# An antibody Fv against a BsuPI-related protein

The binder covers a surface made mostly of loops on a BsuPI-related putative proteinase inhibitor from Alkaliphilus. Methionines and proline form a hydrophobic patch, bordered by charged side chains and accessible backbone. All structures here are computed rather than measured, so every effect on binding is a prediction.

Target sequence: MKLVGGYEKESNGIEINFQLENMLNNSVSLTFPSGQQYEIYIVNDGGEEVYRYSEDRFFTMAMMMKQLEPGERLSWKEVWNYTNKAGQKLTNGQYKVYVELKAMADDPGIVSRSNLQLTLELNI

Starting Fv: VH: QVQLQESGPGLVKPSQTLSLTCTVSGGSISAGNLWWSWIRQPPGKGLEWIGVIIIDLAINYSPSLKSRVSISWDTSKNQFSLKLSSVTPADTAVYYCARSRLLKGHLAIDYWGQGTMVTVSS VL: QSALTQPPSVSGTPGQSVTISCAGANNDVGDDFSVSWYQQLPGTAPKLMIYKNSNRPSGIPDRFSGSKSGNTASLTISGLQAEDEADYYCASYDKNGQWVFGTGTKLTVL

The two are predicted to dock like this:
């Protein structure tokens, strides 16, 4: 079971699509300890964080548990408009997009934290 | 067996920051499906929850203390810590660290530290 | 914050049964109301006695039992013993991600 995804470039930003499919032969239970189901942060080639999904967002603290049967999947998408934290439009450059599910699996020996993480390479 | 032990100063002056550390033995604080809380009990009174951390995933604080409290962790030392700023005599209490986990799909506190008394006084 | 309501005290004689109630004030404790019960002997940390309303952890005597009806949970101690004299707390982890404790009940064994 592994988080996978990509993005679609548009003139004013990107749409980031990511999904988690249970490729195992048994059910997997995931616990999301808060309403924040994922984090996305984007870093330029100089190591500066230019975007963070959770910044200025409110999340409930309600715990949610989801059970995935074999072959079942969860899917998400998010949009980044090429704007850094100061509101400046970014034009050219190399970026890394980090996606993390904010979840725990019942058996971390079968599903590790690295299975719930994804890195994408982005050139604008 | 898992054991939790609170440590820190027993006496803190008003307006200072109370700092406590919970040292965990017999298990990792970063193991999955674990909730780590701070809870306090003023002398002769009931239990009051302060905050919870799920390592790398979430932190939540009691609304009445949120402006003055922070919880942090250090996986290399297998510890998590409480800071409570701007203390007054009303913060005098026994402070407990505690572990929770899902038992049949519902959270319960399955391990408590022994508690440490903190007195806030001049 | 809200607390779960417990009687301040209960008493009984050895061999009898006592029941301690734990009532939620409203839906703040979540839609699937579920409590755990903790015994606090004098001068000690609380100890888990019952979880998910009625389940005993390994090592807890079967004379400790729990139940729930609507927004009210109950802890029953049958075959009361002198060492059961303690404070008892219910607690629930609510839909806002907060632990909510009961007001506490002092059990006296006469």
């Amino acid at each position: 079971m592994k988080l996978v995804g990509g993005y679609e470039k548009e003139s004013n930003g990107i749409e980031i699509n990511f999904q988690l499919e249970n490729m195992l032969n048994n059910s997997v239970s995931l616990t999301f300890p808060s309403g924040q189901q994922y984090e996305i942060y984007i870093v330029n080639d100089g190591g500066e964080e230019v975007y963070r999904y959770s910044e200025d967002r409110f999340f409930t603290m309600a715990m949610m548990m989801k059970q995935l049967e074999p072959g079942e999947r969860l899917s998400w998408k998010e949009v980044w408009n090429y704007t850094n934290k100061a509101g400046q439009k970014l034009t050219n450059g190399q970026y890394k997009v980090y996606v993390e599910l904010k979840a725990m699996a019942d058996d971390p020996g079968i599903v590790s934290r690295s299975n719930l993480q994804l890195t994408l390479e982005l050139n604008i | 067996q898992v054991q939790l032990q609170e440590s820190g100063p027993g006496l803190v002056k008003p307006s200072q920051t109370l700092s406590l550390t919970c040292t965990v033995s017999g298990g990792s604080i970063s193991a999955g499906n674990l909730w780590w809380s701070w809870i306090r009990q003023p002398p002769g009174k009931g239990l009051e929850w302060i905050g919870v951390i799920i390592i790398d995933l979430a932190i939540n604080y009691s609304p009445s203390l949120k402006s003055r409290v922070s919880i942090s962790w250090d996986t290399s030392k297998n510890q998590f810590s409480l800071k409570l700023s701007s203390v007054t005599p009303a913060d005098t209490a026994v402070y407990y660290c505690a572990r929770s986990r899902l038992l049949k799909g519902h959270l319960a506190i399955d391990y408590w530290g022994q508690g440490t008394m903190v007195t806030v006084s001049s | 914050q809200s607390a779960l309501t417990q009687p301040p005290s209960v008493s009984g004689t050895p061999g009898q049964s006592v029941t301690i109630s734990c009532a939620g004030a409203n839906n703040d404790v979540g839609d699937d109301f579920s409590v755990s019960w903790y015994q606090q002997l004098p001068g000690t940390a609380p100890k888990l006695m019952i979880y998910k309303n009625s389940n005993r952890p390994s090592g807890i005597p079967d004379r400790f039992s729990g139940s729930k009806s609507g927004n009210t949970a109950s802890l029953t101690i049958s075959g009361l013993q002198a060492e059961d004299e303690a404070d008892y707390y219910c607690a629930s982890y609510d839909k806002n991600g907060q632990w909510v404790f009961g007001t506490g009940t002092k059990l006296t064994v006469l």

Numbering is sequential along each chain. Binder residues are marked HC or LC for the heavy or light chain, and unmarked residues belong to the target. Each mutant is made from the best design so far, called the parent.

## The methionine patch and its edges

According to the prediction, serine in place of HC Ala31 and HC Gly105, with phenylalanine in place of HC Trp35 and LC Tyr93, makes the binder worse at holding the target. In the parent, HC Trp35 lies against Thr31, Met63 and Met104, while the other substituted positions make little or no contact. A smaller ring may cover that patch less well, but the mutant has no reliable pose to confirm it.

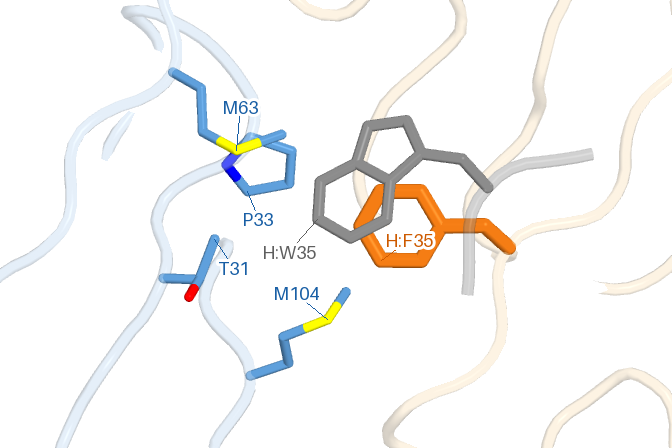
Phenylalanine in place of HC Trp35, with the old side chain gray, the new one orange, and target residues Thr31, Pro33, Met63 and Met104 blue. Each close-up shows one of several predicted models, with close polar atoms joined by dashes; the text goes by what most predictions agree on, which may be fewer bonds.

The mutant with serine in place of HC Ala58 and HC Gly105, glycine in place of HC Ser100 and asparagine in place of LC Gly97 is predicted to bind far worse than the parent. HC Ala58 originally rests on Pro33, while HC Gly105 and LC Gly97 graze Met65 and Met61, respectively. Losing those glycines could strain their loops, though the mutant cannot be placed with confidence.

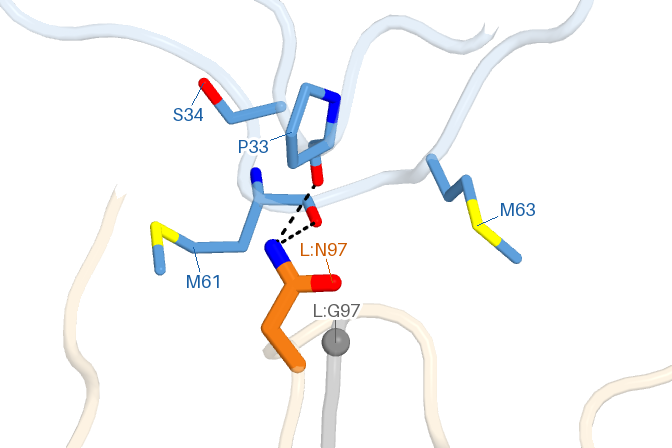
Asparagine in place of LC Gly97, with Pro33, Ser34, Met61 and Met63.

Swapped into the parent, tyrosine in place of HC Asn33 and HC Leu102, glycine in place of HC Ala58 and alanine in place of LC Gly97 severely impair predicted binding. The parent's HC Asn33 hydrogen-bonds to the backbone of Ala105 and Asp106, and HC Leu102 contacts Met63. With the new pose uncertain, no single substitution can be blamed.

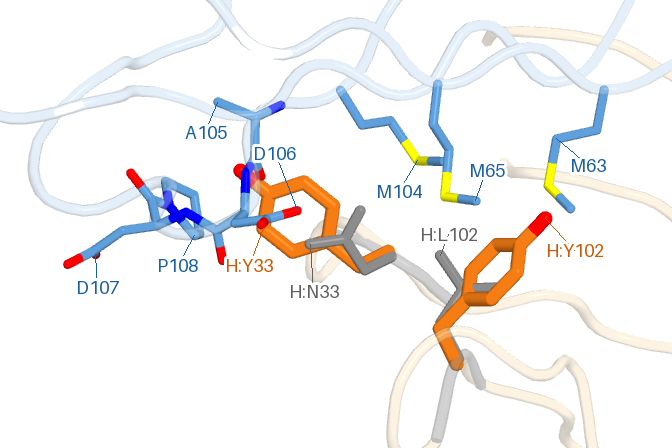
Tyrosine in place of HC Asn33 and HC Leu102, laid onto the parent's pose, with Met63, Met65 and Met104 through Pro108.

Once histidine is in place of HC Ala58 and aspartate in place of LC Asn96, affinity is expected to be higher. The histidine keeps the contact with Pro33, and the aspartate, like its predecessor, only brushes Met61. A ring may suit the proline better than a methyl does, but the contacts hardly explain the gain, especially as the backbone of HC Asp56 loses its hydrogen bond to Lys102. This mutant becomes the parent.

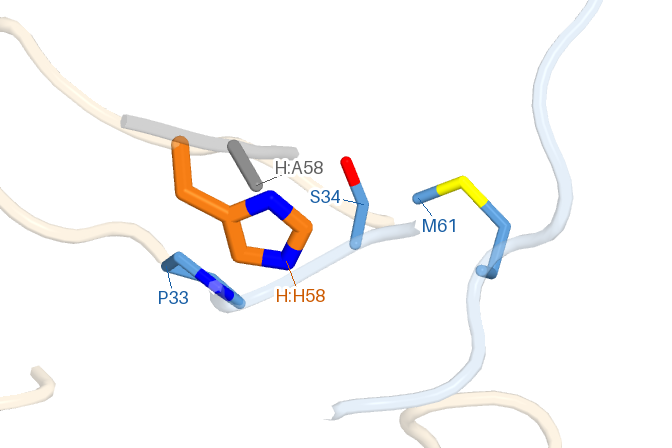
Histidine in place of HC Ala58, with Pro33, Ser34 and Met61.

## The stretch from Lys102 to Arg113

In the model, arginine in place of HC Leu57, leucine in place of HC Ile59, aspartate in place of HC Asn60 and serine in place of LC Asp96 make the binder far worse at holding the target. The parent's HC Leu57 sits against Pro33, Lys102 and Met104, and HC Asn60 against Met61. Charges may be unwelcome on these largely nonpolar surfaces, although no dependable pose emerges.

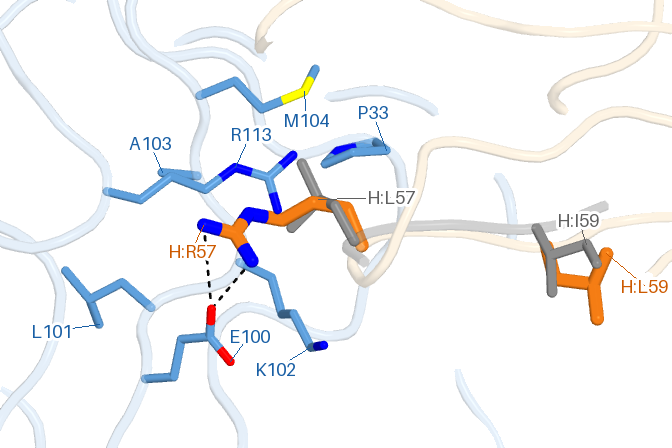
Arginine in place of HC Leu57 and leucine in place of HC Ile59, with Pro33, Lys102, Met104 and Arg113.

The mutant with tyrosine in place of HC Asn33 and asparagine in place of LC Asp96 is predicted to bind worse than the parent. HC Asn33 touches Pro108 and bonds to the Asp106 backbone. The tyrosine lies across Thr31 and Met104 through Asp106, bonding to the backbone of Met104 and Asp106. Elsewhere, HC Leu102 gains Met65 while LC Tyr93 loses Met63, so a richer local contact need not improve the whole interface.

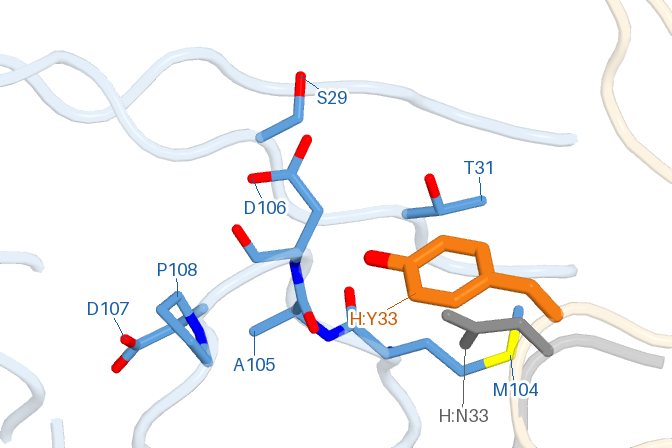
Tyrosine in place of HC Asn33, with Thr31 and Met104 through Pro108.

Introduced together, lysine in place of HC Leu57, phenylalanine in place of HC Leu102, proline in place of HC Gly105 and arginine in place of LC Lys95 sharply impair modelled binding. The lysine bonds to the backbone of Leu101 and Ala103 but gives up leucine's packing on Pro33 and Met104. Other contacts grow: the phenylalanine adds Met63 and Met104, the proline meets Met65, and HC Asp56 forms a salt bridge with Arg113. Lost packing and a positive charge beside Lys102 may outweigh these gains.

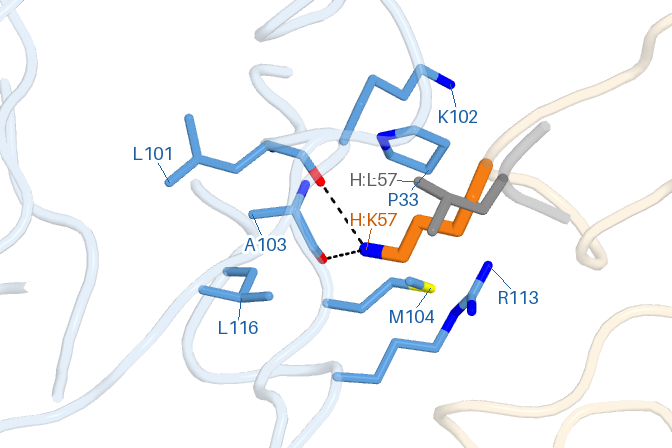
Lysine in place of HC Leu57, with Pro33, Leu101 through Met104, and Arg113.

With tyrosine in place of HC Asn33, HC Leu57 and HC Leu103, and serine in place of HC Lys104, predicted affinity is higher. This time HC Tyr33 extends past Met104 and Pro108 to hydrogen-bond with the backbone of Val111, Ser112 and Arg113. HC Tyr57 keeps leucine's packing partners and adds hydrogen bonds to Arg113 and the Ala103 backbone. HC Tyr103 only skims Asp106, while the backbone of HC Ser104 bonds to it; neither position had a steady contact before. Tyrosine plausibly suits this surface because its ring covers nonpolar atoms while its hydroxyl reaches polar ones. No substitution is isolated, and all four pass into the new parent.

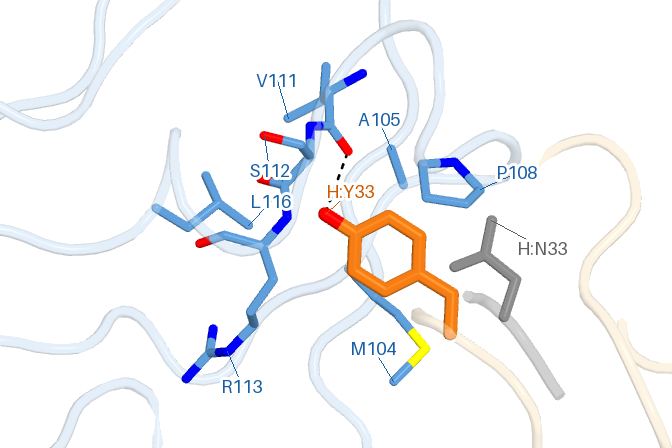
Tyrosine in place of HC Asn33, with Met104, Pro108, Val111, Ser112 and Arg113.

According to the prediction, valine in place of HC Tyr33 and methionine in place of LC Tyr93 leave the binder far worse at holding the target. Valine lacks the reach and hydroxyl of HC Tyr33, and the light-chain substitution removes a ring from Met63. Either could matter, since the mutant's placement is unresolved.

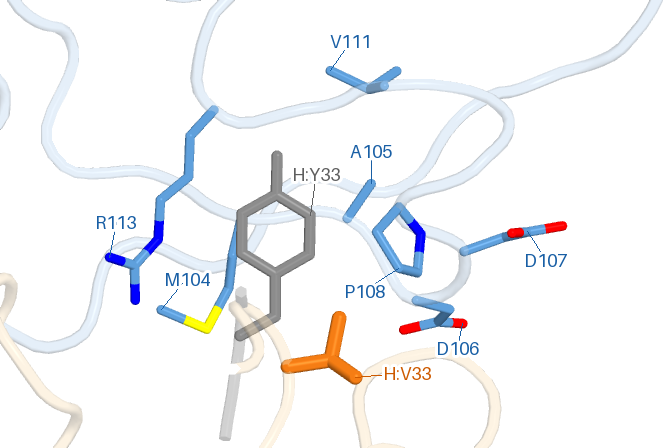
Valine in place of HC Tyr33, with Met104, Pro108, Val111 and Arg113.

The mutant with lysine in place of HC Tyr33 and serine in place of HC Gly105 is computed to bind far worse than the parent. The lysine keeps Met104 and forms a salt bridge with Asp106, but abandons Val111 through Arg113. The serine loses glycine's backbone bond to Asp106, and HC Tyr57 loses its Pro33 contact and Ala103 bond. The salt bridge appears to be poor compensation.

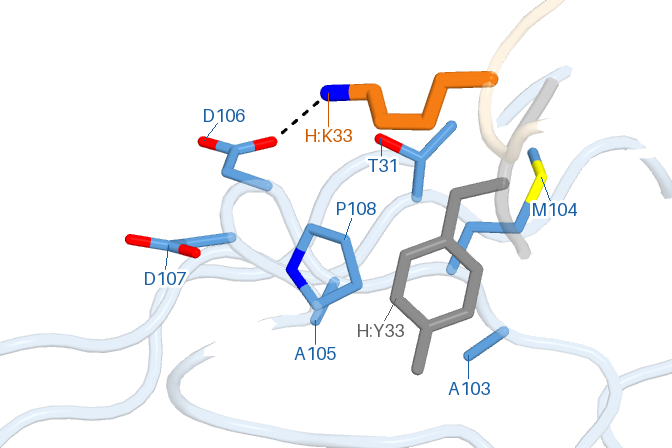
Lysine in place of HC Tyr33, with Met104, Asp106 and Pro108.

## Around Asp106, Pro33 and Met63

Swapped into the parent, phenylalanine in place of HC Tyr103 and alanine in place of HC Ser104 leave predicted binding about the same. The ring still just grazes Asp106, and alanine keeps the hydrogen bond to it, which comes from the binder's backbone. Both hydroxyls seem dispensable, and the parent is retained.

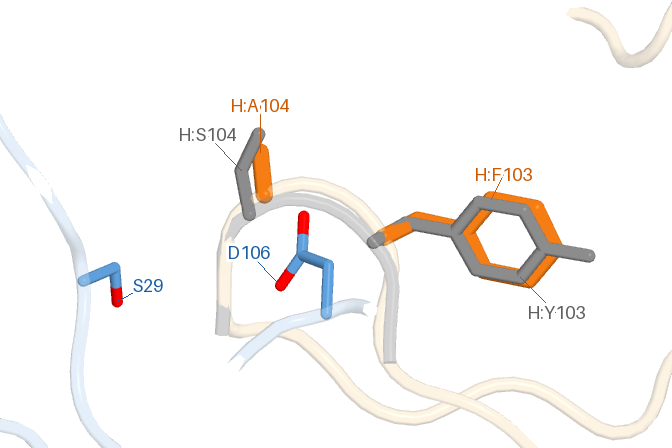
Alanine in place of HC Ser104 and phenylalanine in place of HC Tyr103, with Ser29 and Asp106.

Once valine is in place of HC Ile54 and asparagine in place of LC Asp96, affinity is expected to rise. Valine gives up isoleucine's contact with Pro33 and scarcely reaches Met104, while LC Asn96 stays at the fringe of Met61. HC Leu107 gains Met63 and HC His58 loses Ser34. The interface may settle differently around the smaller side chain, but the contacts offer no clear explanation. Both substitutions are carried forward.

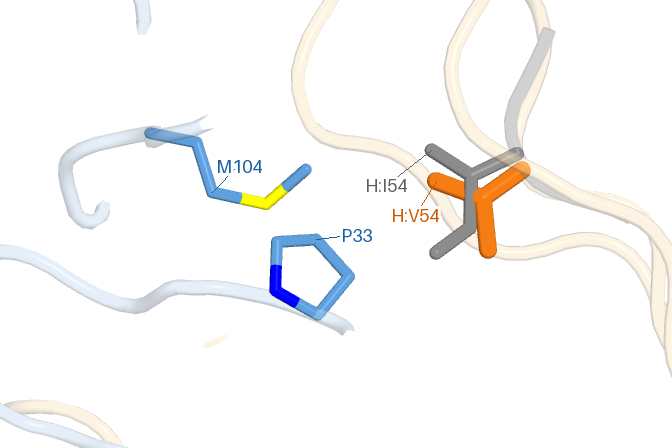
Valine in place of HC Ile54, with Pro33 and Met104.

In the model, aspartate in place of HC Gly32, arginine in place of HC Tyr33, leucine in place of HC Tyr57 and threonine in place of HC Leu102 make the binder far worse at holding the target. The arginine manages only Pro108 and the Asp106 backbone, and the leucine keeps most of tyrosine's packing without its hydrogen bonds. The threonine trades packing on Thr31, Met104 and Asp106 for a hydrogen bond to Asp106, while HC Ser104 loses its own. Dismantling the tyrosine network is a likely contributor.

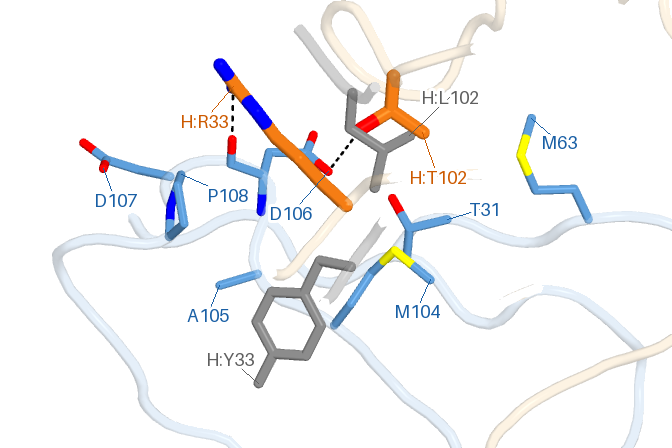
Arginine in place of HC Tyr33 and threonine in place of HC Leu102, with Thr31, Met104, Asp106 and Pro108.

The mutant with proline in place of HC Ala31 and leucine in place of LC Tyr93 is predicted to bind worse than the parent. The proline meets Arg113, where alanine merely brushed Pro108, and the leucine still contacts Met63, but HC His58 loses Met61. Proline may constrain the loop, or Met63 may prefer an aromatic neighbor.

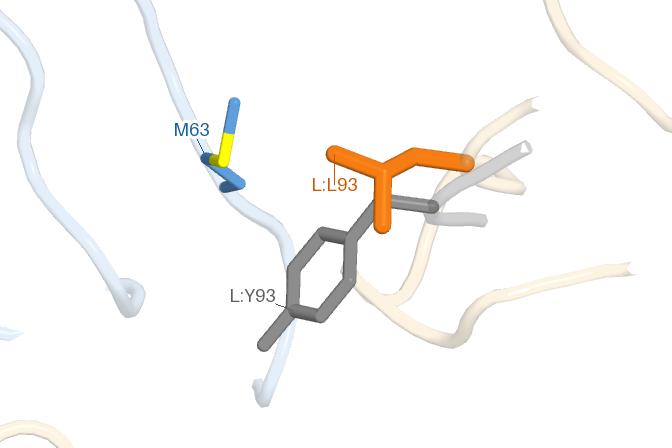
Leucine in place of LC Tyr93, with Met63.

## The whole interface

The best design is the parent that acquired HC Val54. It also carries HC Tyr33, HC Tyr57, HC His58, HC Tyr103 and HC Ser104, with the light chain back at its starting sequence. Its interface is confidently modelled, and it is predicted to bind far better than the starting Fv.

Final Fv: VH: QVQLQESGPGLVKPSQTLSLTCTVSGGSISAGYLWWSWIRQPPGKGLEWIGVIVIDYHINYSPSLKSRVSISWDTSKNQFSLKLSSVTPADTAVYYCARSRLYSGHLAIDYWGQGTMVTVSS VL: QSALTQPPSVSGTPGQSVTISCAGANNDVGDDFSVSWYQQLPGTAPKLMIYKNSNRPSGIPDRFSGSKSGNTASLTISGLQAEDEADYYCASYDKNGQWVFGTGTKLTVL

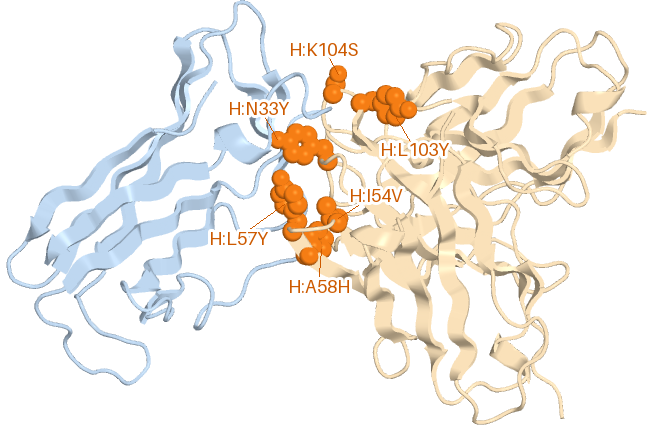
The final complex, with the target pale blue, the binder pale orange and side chains that differ from the start as orange spheres.

The predictions favor HC Tyr33 and HC Tyr57 together, with rings that cover Met104 and its neighbors and hydroxyls able to reach target backbone. Context matters, since HC Tyr33 appears in an improved design only alongside HC Tyr57, HC Tyr103 and HC Ser104. The hydrophobic patch favors mostly aromatic or aliphatic partners: HC Trp35 across Pro33, Met63 and Met104, HC Leu102 on Thr31 and Met104, and HC Leu107 and LC Tyr93 on Met63. HC His58 and HC Asn60 cover Met61, while Asp106 is held by the backbone of HC Ser104 and HC Gly105.

The predictions disfavor lysine, arginine or valine at HC position 33, positive charge at HC position 57, and the replacements tried for HC Leu102, HC Gly105, LC Tyr93 and LC Gly97. These substitutions always come with others, so each warning is an inference. Overall, the models favor packing combined with backbone hydrogen bonds over salt bridges gained at the expense of packing.